# Substitutions in a minibinder against a Hyphomicrobiales response regulatory domain

The target is a response regulatory domain-containing protein from Hyphomicrobiales.

Target sequence: MPRILVVDDEPLISMMVEDWLTELGCEVVGPVRSVADGIEFATAAALDGAILDIRLGDGDSYPLARALLSRGIPFAFATGQGDGGLEADFENQLILMKPFDFASVQDVVGKLLASQVTP

Starting binder: SSSEEERFSFEEVEDFAEQIYLFVAKRVARKRRQGEPVDPDEVDELLDQGAEYIVESSGLPEEEEDEITEIFQELRVPVIAKFKRMQ

The predicted pose of the binder on its target:
């Protein structure tokens, strides 16, 4: 059962994504709503992937993304029109565009899990 | 171009609004099957969070926020009916 970290500061969205990930056969880690609450998960938790909202109440999620990169854990950024562009270090990361639906999450999760072992 | 960003906003807003209403309907149905009371204020709070999320994540101008809210409110009845037919 793939373990997916979810970081999003909107309670409804976190609940919807958790429900969708469970339907996809994933185990949700978190969900958490802030960089401060997510950093221990990003640095130490057993994870197969992550979905990170790029803007959180206590800053952007780049510290979490850097921790995941250092561990080789694939992730996607959830981003919307008002969030601006990604830092250059992350411009090749998977993007989940807001507003997103079940099909979008399903597609991103499939790509995340395929990238773990793709030769 | 800015027009591509704005165009993609409204159609996706409607699709996402439907997903929110379907999620809330599933939650209500689950509570009823479990014999739990359904609190109308909780339902309204979830829907308000959904509308706010759509407005904030869309990047659309302030004058279009009322239009998004109207679209969201107008979808409630047909989406609930669609959910009941799917049961």
């Amino acid at each position: 059962m793939p373990r997916i970290l979810v970081v999003d500061d909107e309670p409804l969205i976190s609940m919807m994504v958790e429900d969708w990930l469970t339907e996809l056969g994933c185990e949700v880690v978190g969900p958490v709503r802030s960089v401060a609450d997510g950093i221990e998960f990003a640095t130490a938790a057993a994870l197969d992937g992550a979905i990170l909202d790029i803007r959180l109440g206590d800053g952007d999620s780049y510290p979490l993304a850097r921790a995941l990169l250092s561990r080789g854990i694939p992730f996607a950024f959830a981003t919307g029109q008002g969030d601006g562009g990604l830092e250059a270090d992350f411009e090749n990361q998977l993007i989940l565009m807001k507003p997103f639906d079940f099909a979008s999450v399903q597609d991103v999760v499939g790509k995340l899990l395929a990238s773990q072992v793709t030769p | 171009s800015s027009s591509e960003e704005e165009r993609f906003s409204f159609e996706e807003v409607e699709d996402f609004a439907e997903q929110i209403y379907l999620f809330v309907a599933k939650r209500v149905a689950r509570k009823r099957r479990q014999g739990e009371p359904v609190d109308p204020d909780e339902v309204d709070e979830l829907l308000d969070q959904g509308a706010e999320y759509i407005v904030e994540s869309s990047g659309l101008p302030e004058e279009e926020e009322d239009e998004i809210t109207e679209i969201f409110q107008e979808l409630r009845v047909p989406v609930i009916a669609k959910f009941k037919r799917m049961q």

All structures and effects on binding described here are computed predictions, not laboratory measurements.

## Tyrosine 53 to tryptophan

Tyr53, in the binder's second helix, rests against target Glu10, Ile13 and Lys98. With tryptophan here, we'd expect stronger binding than the starting design's. Trp53 leaves Glu10 but adds Pro99 and Phe100, so the larger ring probably covers this nonpolar patch better. Binder Lys26 also gains a salt bridge to target Asp19. This variant becomes the current lead.

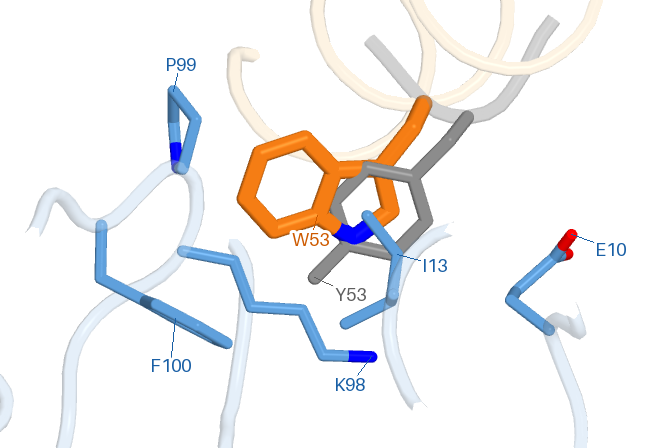
Tyrosine 53 to tryptophan beside target Glu10, Ile13, Lys98, Pro99 and Phe100, with the old side chain gray, the new one orange and target residues blue. Dashes in these pictures mark polar contacts in a single prediction; the text follows the consensus of the predictions, so the two can differ.

## Arginine 27 to tyrosine

Arg27, in the first helix, grazes target Met15. Predicted binding holds steady with tyrosine, and the current lead stays. The ring lies against Met15, but binder Gln19 loses its hydrogen bond to the target's Phe102 backbone, perhaps offsetting the gain.

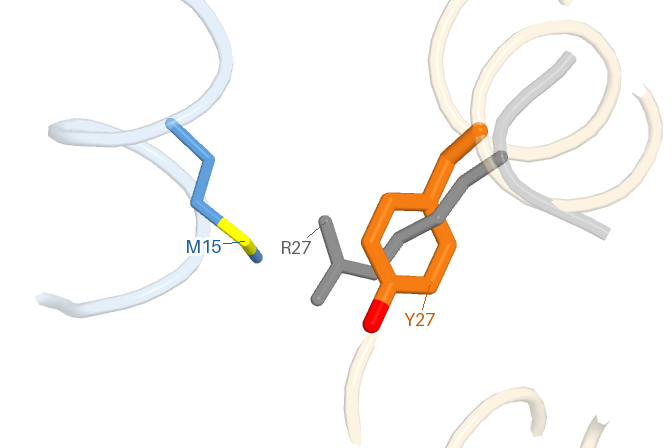
Arginine 27 to tyrosine, with target Met15.

## Serine 57 to threonine

Ser57, in the second helix, touches target Lys98 and Pro99 and shares a backbone hydrogen bond with Gln81. Against the current lead, the threonine variant is predicted to bind more weakly. Only the Lys98 contact survives, suggesting that a branched side chain fits poorly here.

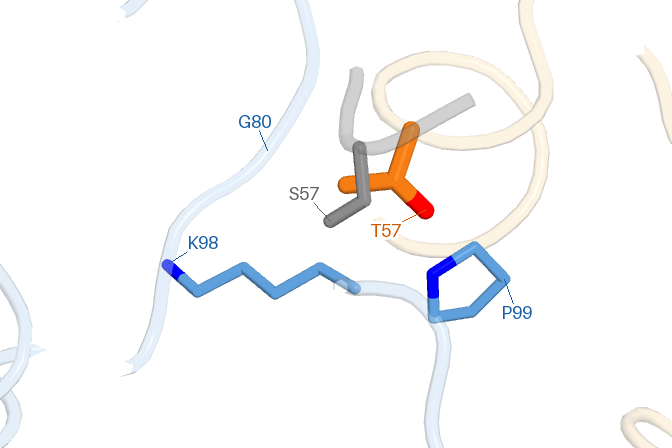
Serine 57 to threonine, with target Gly80, Lys98 and Pro99.

## Phenylalanines 16 and 23 to methionine, lysine 26 to arginine, serine 57 to lysine

In the first helix, Phe16 touches target Pro99, Phe100 and Asp101, Phe23 covers Leu12, Met15, Met16 and Asp19, and Lys26 pairs with Asp19 and Glu23. Ser57 adjoins the target's Gln81, Lys98 and Pro99. Predicted affinity after these substitutions is greatly reduced.

The binder shifts position. Both new methionines meet target Met16, with binder Met23 also keeping Met15. Arg26 touches target Glu23 without a salt bridge, while Lys57 trades serine's contacts for a bridge to Glu10. No single substitution can be blamed, and none is kept.

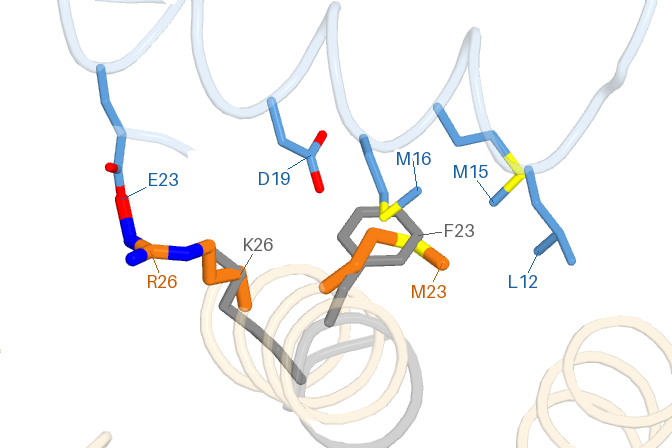
Phenylalanine 23 to methionine and lysine 26 to arginine, with target Leu12, Met15, Met16, Asp19 and Glu23.

## Phenylalanine 23 to asparagine

Phe23 spans Leu12, Met15, Met16 and Asp19 on a target helix. With asparagine in its place, affinity will probably decrease. Asn23 reaches only Met16, and binder Arg30 replaces Lys26 as the partner of target Asp19. A small polar amide likely leaves this greasy surface poorly covered.

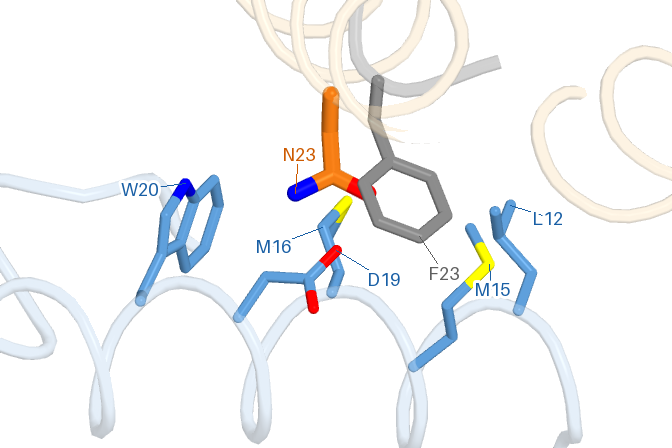
Phenylalanine 23 to asparagine, with target Leu12, Met15, Met16, Asp19 and Trp20.

## Leucine 46 to glycine

Leu46, in the second helix, sits against target Leu12. If the binder takes on glycine, its engagement with the target will likely be impaired. Gly46 hardly reaches Leu12. The cost plausibly comes from lost hydrophobic contact and from glycine's tendency to loosen helices.

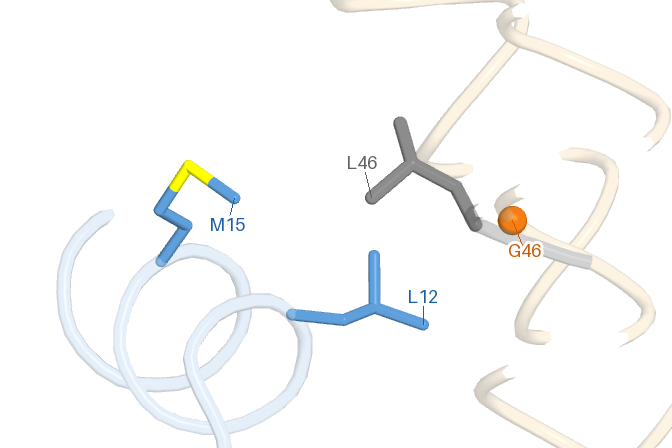
Leucine 46 to glycine, with target Leu12 and Met15.

## Glutamate 56 to methionine

Glu56, in the second helix, lies near target Glu10, another negative charge. For the methionine variant, we'd expect weaker binding than the current lead's. Met56 removes the apparent repulsion but finds no lasting partner, and the bridge to target Asp19 passes from binder Lys26 to Arg30. These contacts do not clearly explain the decline.

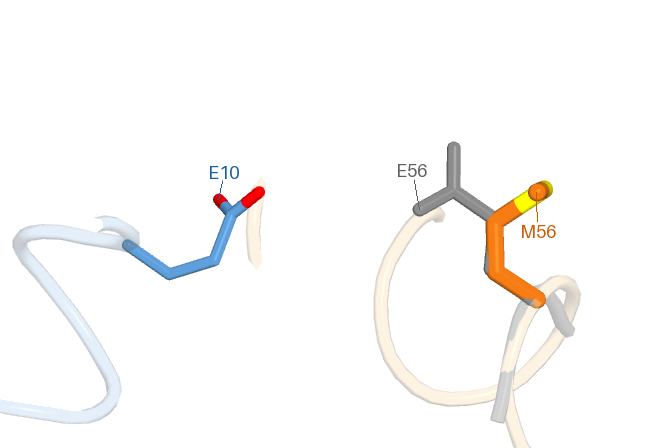
Glutamate 56 to methionine, with target Glu10.

## Phenylalanine 8 to glutamine, tryptophan 53 to tyrosine, glutamate 56 to isoleucine, serine 57 to proline

Loop residue Phe8 touches target Pro99, as do Trp53 and Ser57, while Glu56 neighbors target Glu10. With all four replaced, predicted binding deteriorates sharply. The binder has no reliable placement, so new contacts cannot be read. Proline may disrupt the second helix, but its effect is not separable from the others.

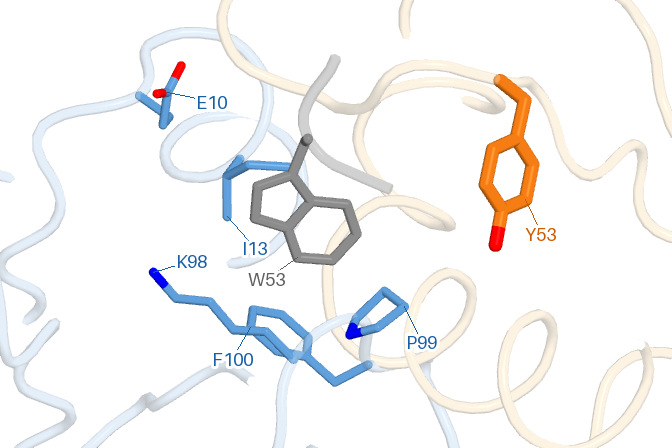
Tryptophan 53 to tyrosine, with the variant overlaid on the earlier design's pose, beside target Glu10, Ile13, Lys98, Pro99 and Phe100.

## Valine 13 to leucine

Val13, in the first helix, has no persistent contact with the target. The leucine variant and the current lead are predicted to bind about equally. Leu13 also stays clear of the target, which probably explains the indifference. Valine is retained.

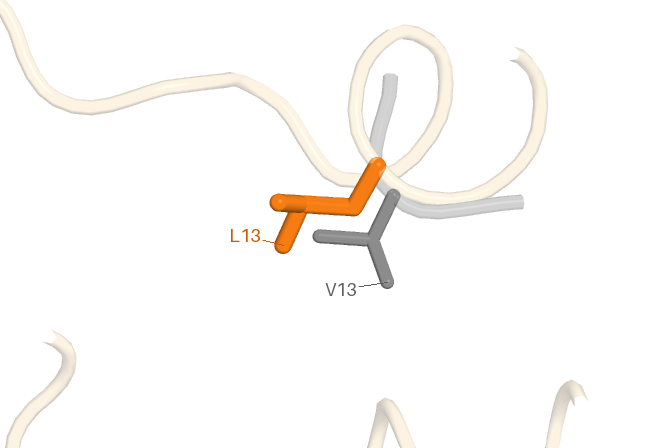
Valine 13 to leucine, with no target residue near enough to draw.

## Serine 2 to asparagine, glutamate 5 to tyrosine, phenylalanine 16 to valine, lysine 82 to leucine

Ser2 and Glu5, in the opening loop, and Lys82, in the third helix, make no lasting target contact. Phe16 meets target Pro99, Phe100 and Asp101. Computed affinity after these substitutions is improved, and this variant becomes the current lead.

Val16 keeps Pro99 and Phe100, while the other new residues remain off the interface. Binder Phe8 gains target Met97 and Lys98, and Ser58 takes over Ser57's contact with Pro99. The smaller valine may let its neighbors settle closer, but the credit belongs to the set.

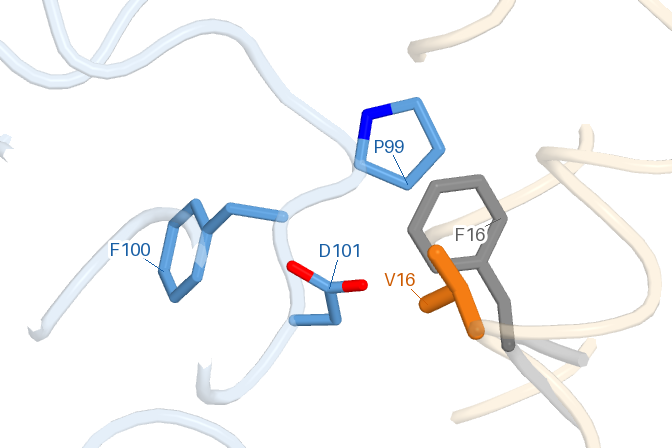
Phenylalanine 16 to valine, with target Pro99, Phe100 and Asp101.

## Glycine 59 to tyrosine

Gly59, in the loop after the second helix, brushes target Gln81. With tyrosine here, affinity will probably fall. Tyr59 rests on Gln81, but binder Val16 loses target Phe100 and Ser58 cedes Pro99 to Ser57. The loop may need glycine's flexibility or small size.

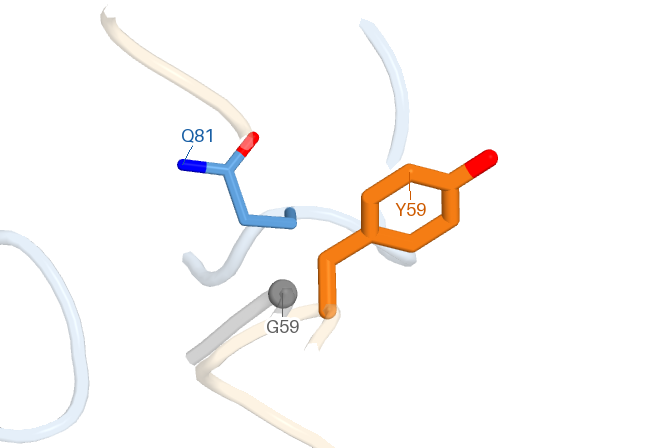
Glycine 59 to tyrosine, with target Gln81.

## Valine 24 to phenylalanine

Val24, in the first helix, only just reaches target Leu12. Taking on phenylalanine will likely impair engagement severely. Phe24 contacts Leu12, yet binder Val16 loses target Pro99 and Phe100, and Lys26 loses its bridge to Asp19. The bulky ring may push the helix out of position.

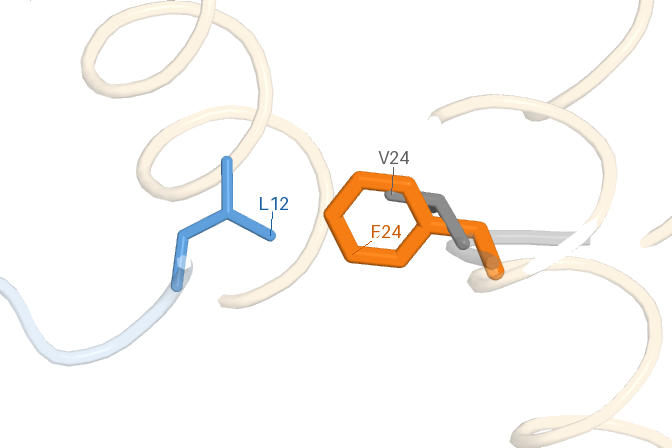
Valine 24 to phenylalanine, with target Leu12.

## Serine 58 to alanine

Ser58 ends the second helix, against target Pro99. We'd expect the alanine variant to bind more strongly than the current lead, which it replaces. Ala58 keeps Pro99 and binder Ser57 regains it, although Phe8 loses target Met97, Val16 loses Phe100, and Asp15 approaches the like-charged Asp101. A methyl group probably suits the proline ring better than a hydroxyl does, and alanine also favors helices.

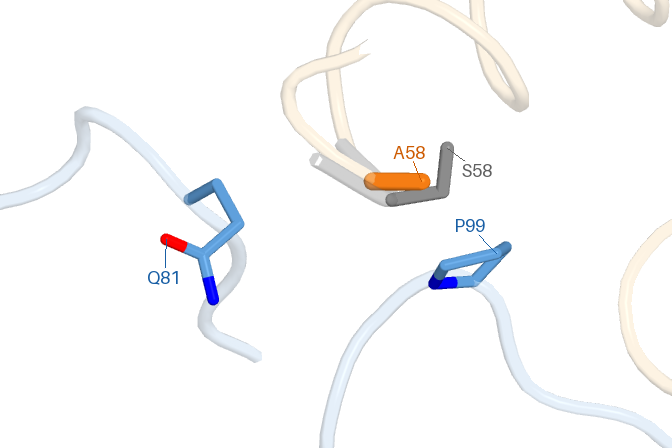
Serine 58 to alanine, with target Gln81 and Pro99.

## Glycine 59 to glutamate

Gly59 still makes only glancing contact with target Gln81. With glutamate, predicted binding deteriorates. Glu59 lies against Gln81 and hydrogen-bonds to the target's Gly82 backbone, so the contacts do not explain the loss. As with tyrosine, giving up glycine's backbone freedom may be the cost.

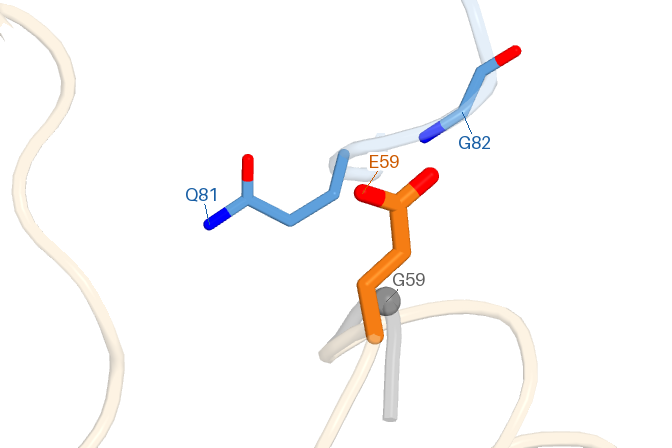
Glycine 59 to glutamate, with target Gln81 and Gly82.

## Glutamine 49 to arginine

Gln49, in the second helix, touches target Leu12 and hydrogen-bonds to its backbone. The arginine variant is predicted to bind much like the current lead, which stays. Arg49 leaves Leu12 for Pro11 and a salt bridge with Glu10, while binder Leu46 loses target Met15. The exchange appears roughly even.

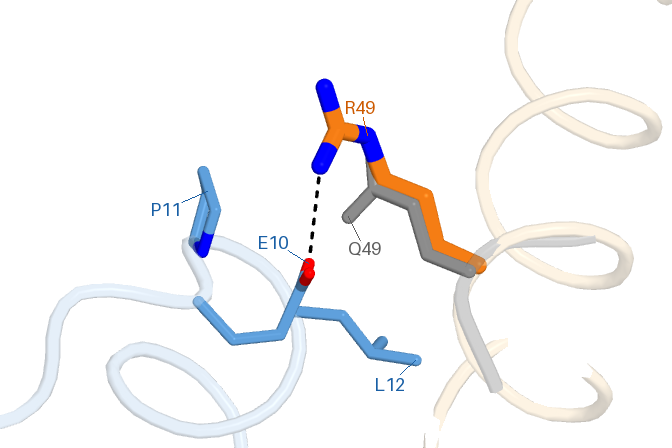
Glutamine 49 to arginine, with target Glu10, Pro11 and Leu12.

## Alanine 58 to asparagine

Ala58 sits against target Pro99. Modelled affinity after substitution with asparagine is greatly reduced. Asn58 merely skims Gln81 and Pro99. Taken with the serine result, this suggests a tight site that prefers a small nonpolar group.

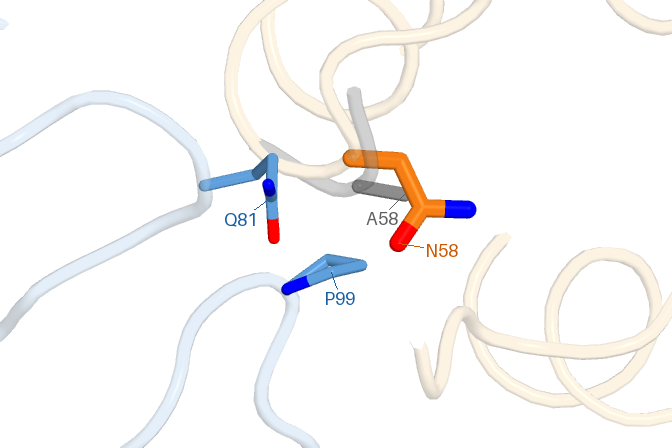
Alanine 58 to asparagine, with target Gln81 and Pro99.

## Arginine 27 to tyrosine in the Ala58 background

Arg27 now rests against target Met15. With tyrosine, affinity will probably stay put, so arginine remains. Tyr27 makes the same contact, and binder Phe8 regains target Met97. Either an aliphatic stalk or a ring seems adequate beside Met15.

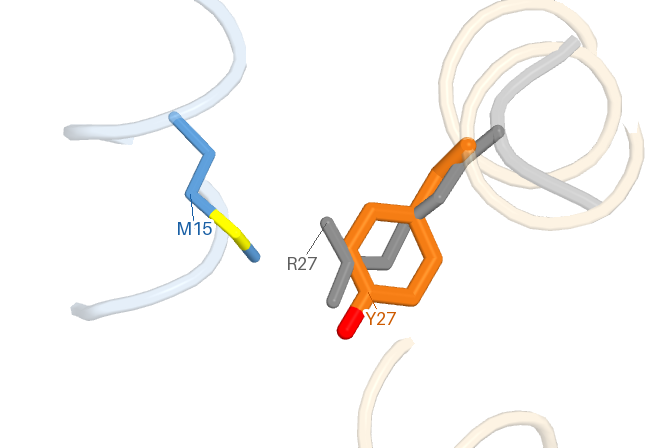
Arginine 27 to tyrosine, with target Met15.

## The final design

The best design is the Ala58 variant, which also carries Asn2, Tyr5, Val16, Trp53 and Leu82. It is predicted to bind far better than the starting design, with a confidently modelled interface.

Final binder: SNSEYERFSFEEVEDVAEQIYLFVAKRVARKRRQGEPVDPDEVDELLDQGAEWIVESAGLPEEEEDEITEIFQELRVPVIALFKRMQ

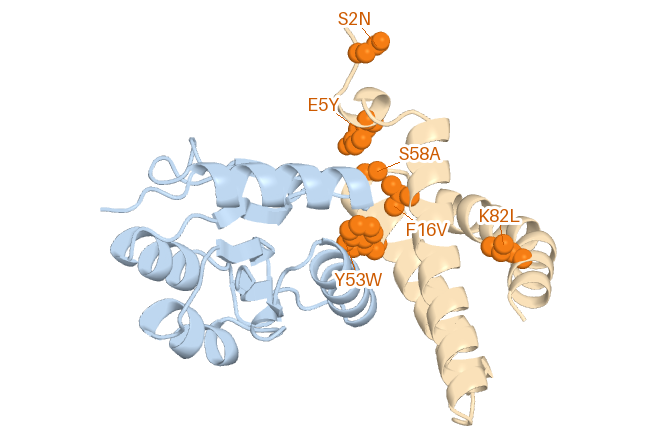
The final complex, with the target pale blue, the binder pale orange and side chains that differ from the start as orange spheres.

## What this target wants

The predictions favor covering two largely nonpolar areas. Around target Pro99, they favor tryptophan at binder position 53, which also reaches Ile13, Lys98 and Phe100. They also favor alanine at 58 and serine at 57, whose backbone bonds to target Gln81. Binder Phe8, Val16 and Ile54 complete this patch, though their individual contributions are untested.

Along target Leu12, Met15 and Met16, the predictions favor hydrophobic side chains such as binder Phe23 and Leu46. At the edges, binder Lys26 pairs with target Asp19 and Glu23, and Gln19 bonds to the Phe102 backbone. Position 27 accepts arginine or tyrosine, and 49 accepts glutamine or arginine.

The predictions disfavor bulk at 24, branching at 57, polar groups at 58, asparagine at 23, glycine at 46, and tyrosine or glutamate in place of Gly59. Removing Glu56's charge with methionine also lowers predicted binding, despite the nearby target Glu10. An added contact or a relieved repulsion is therefore not enough by itself to improve a design.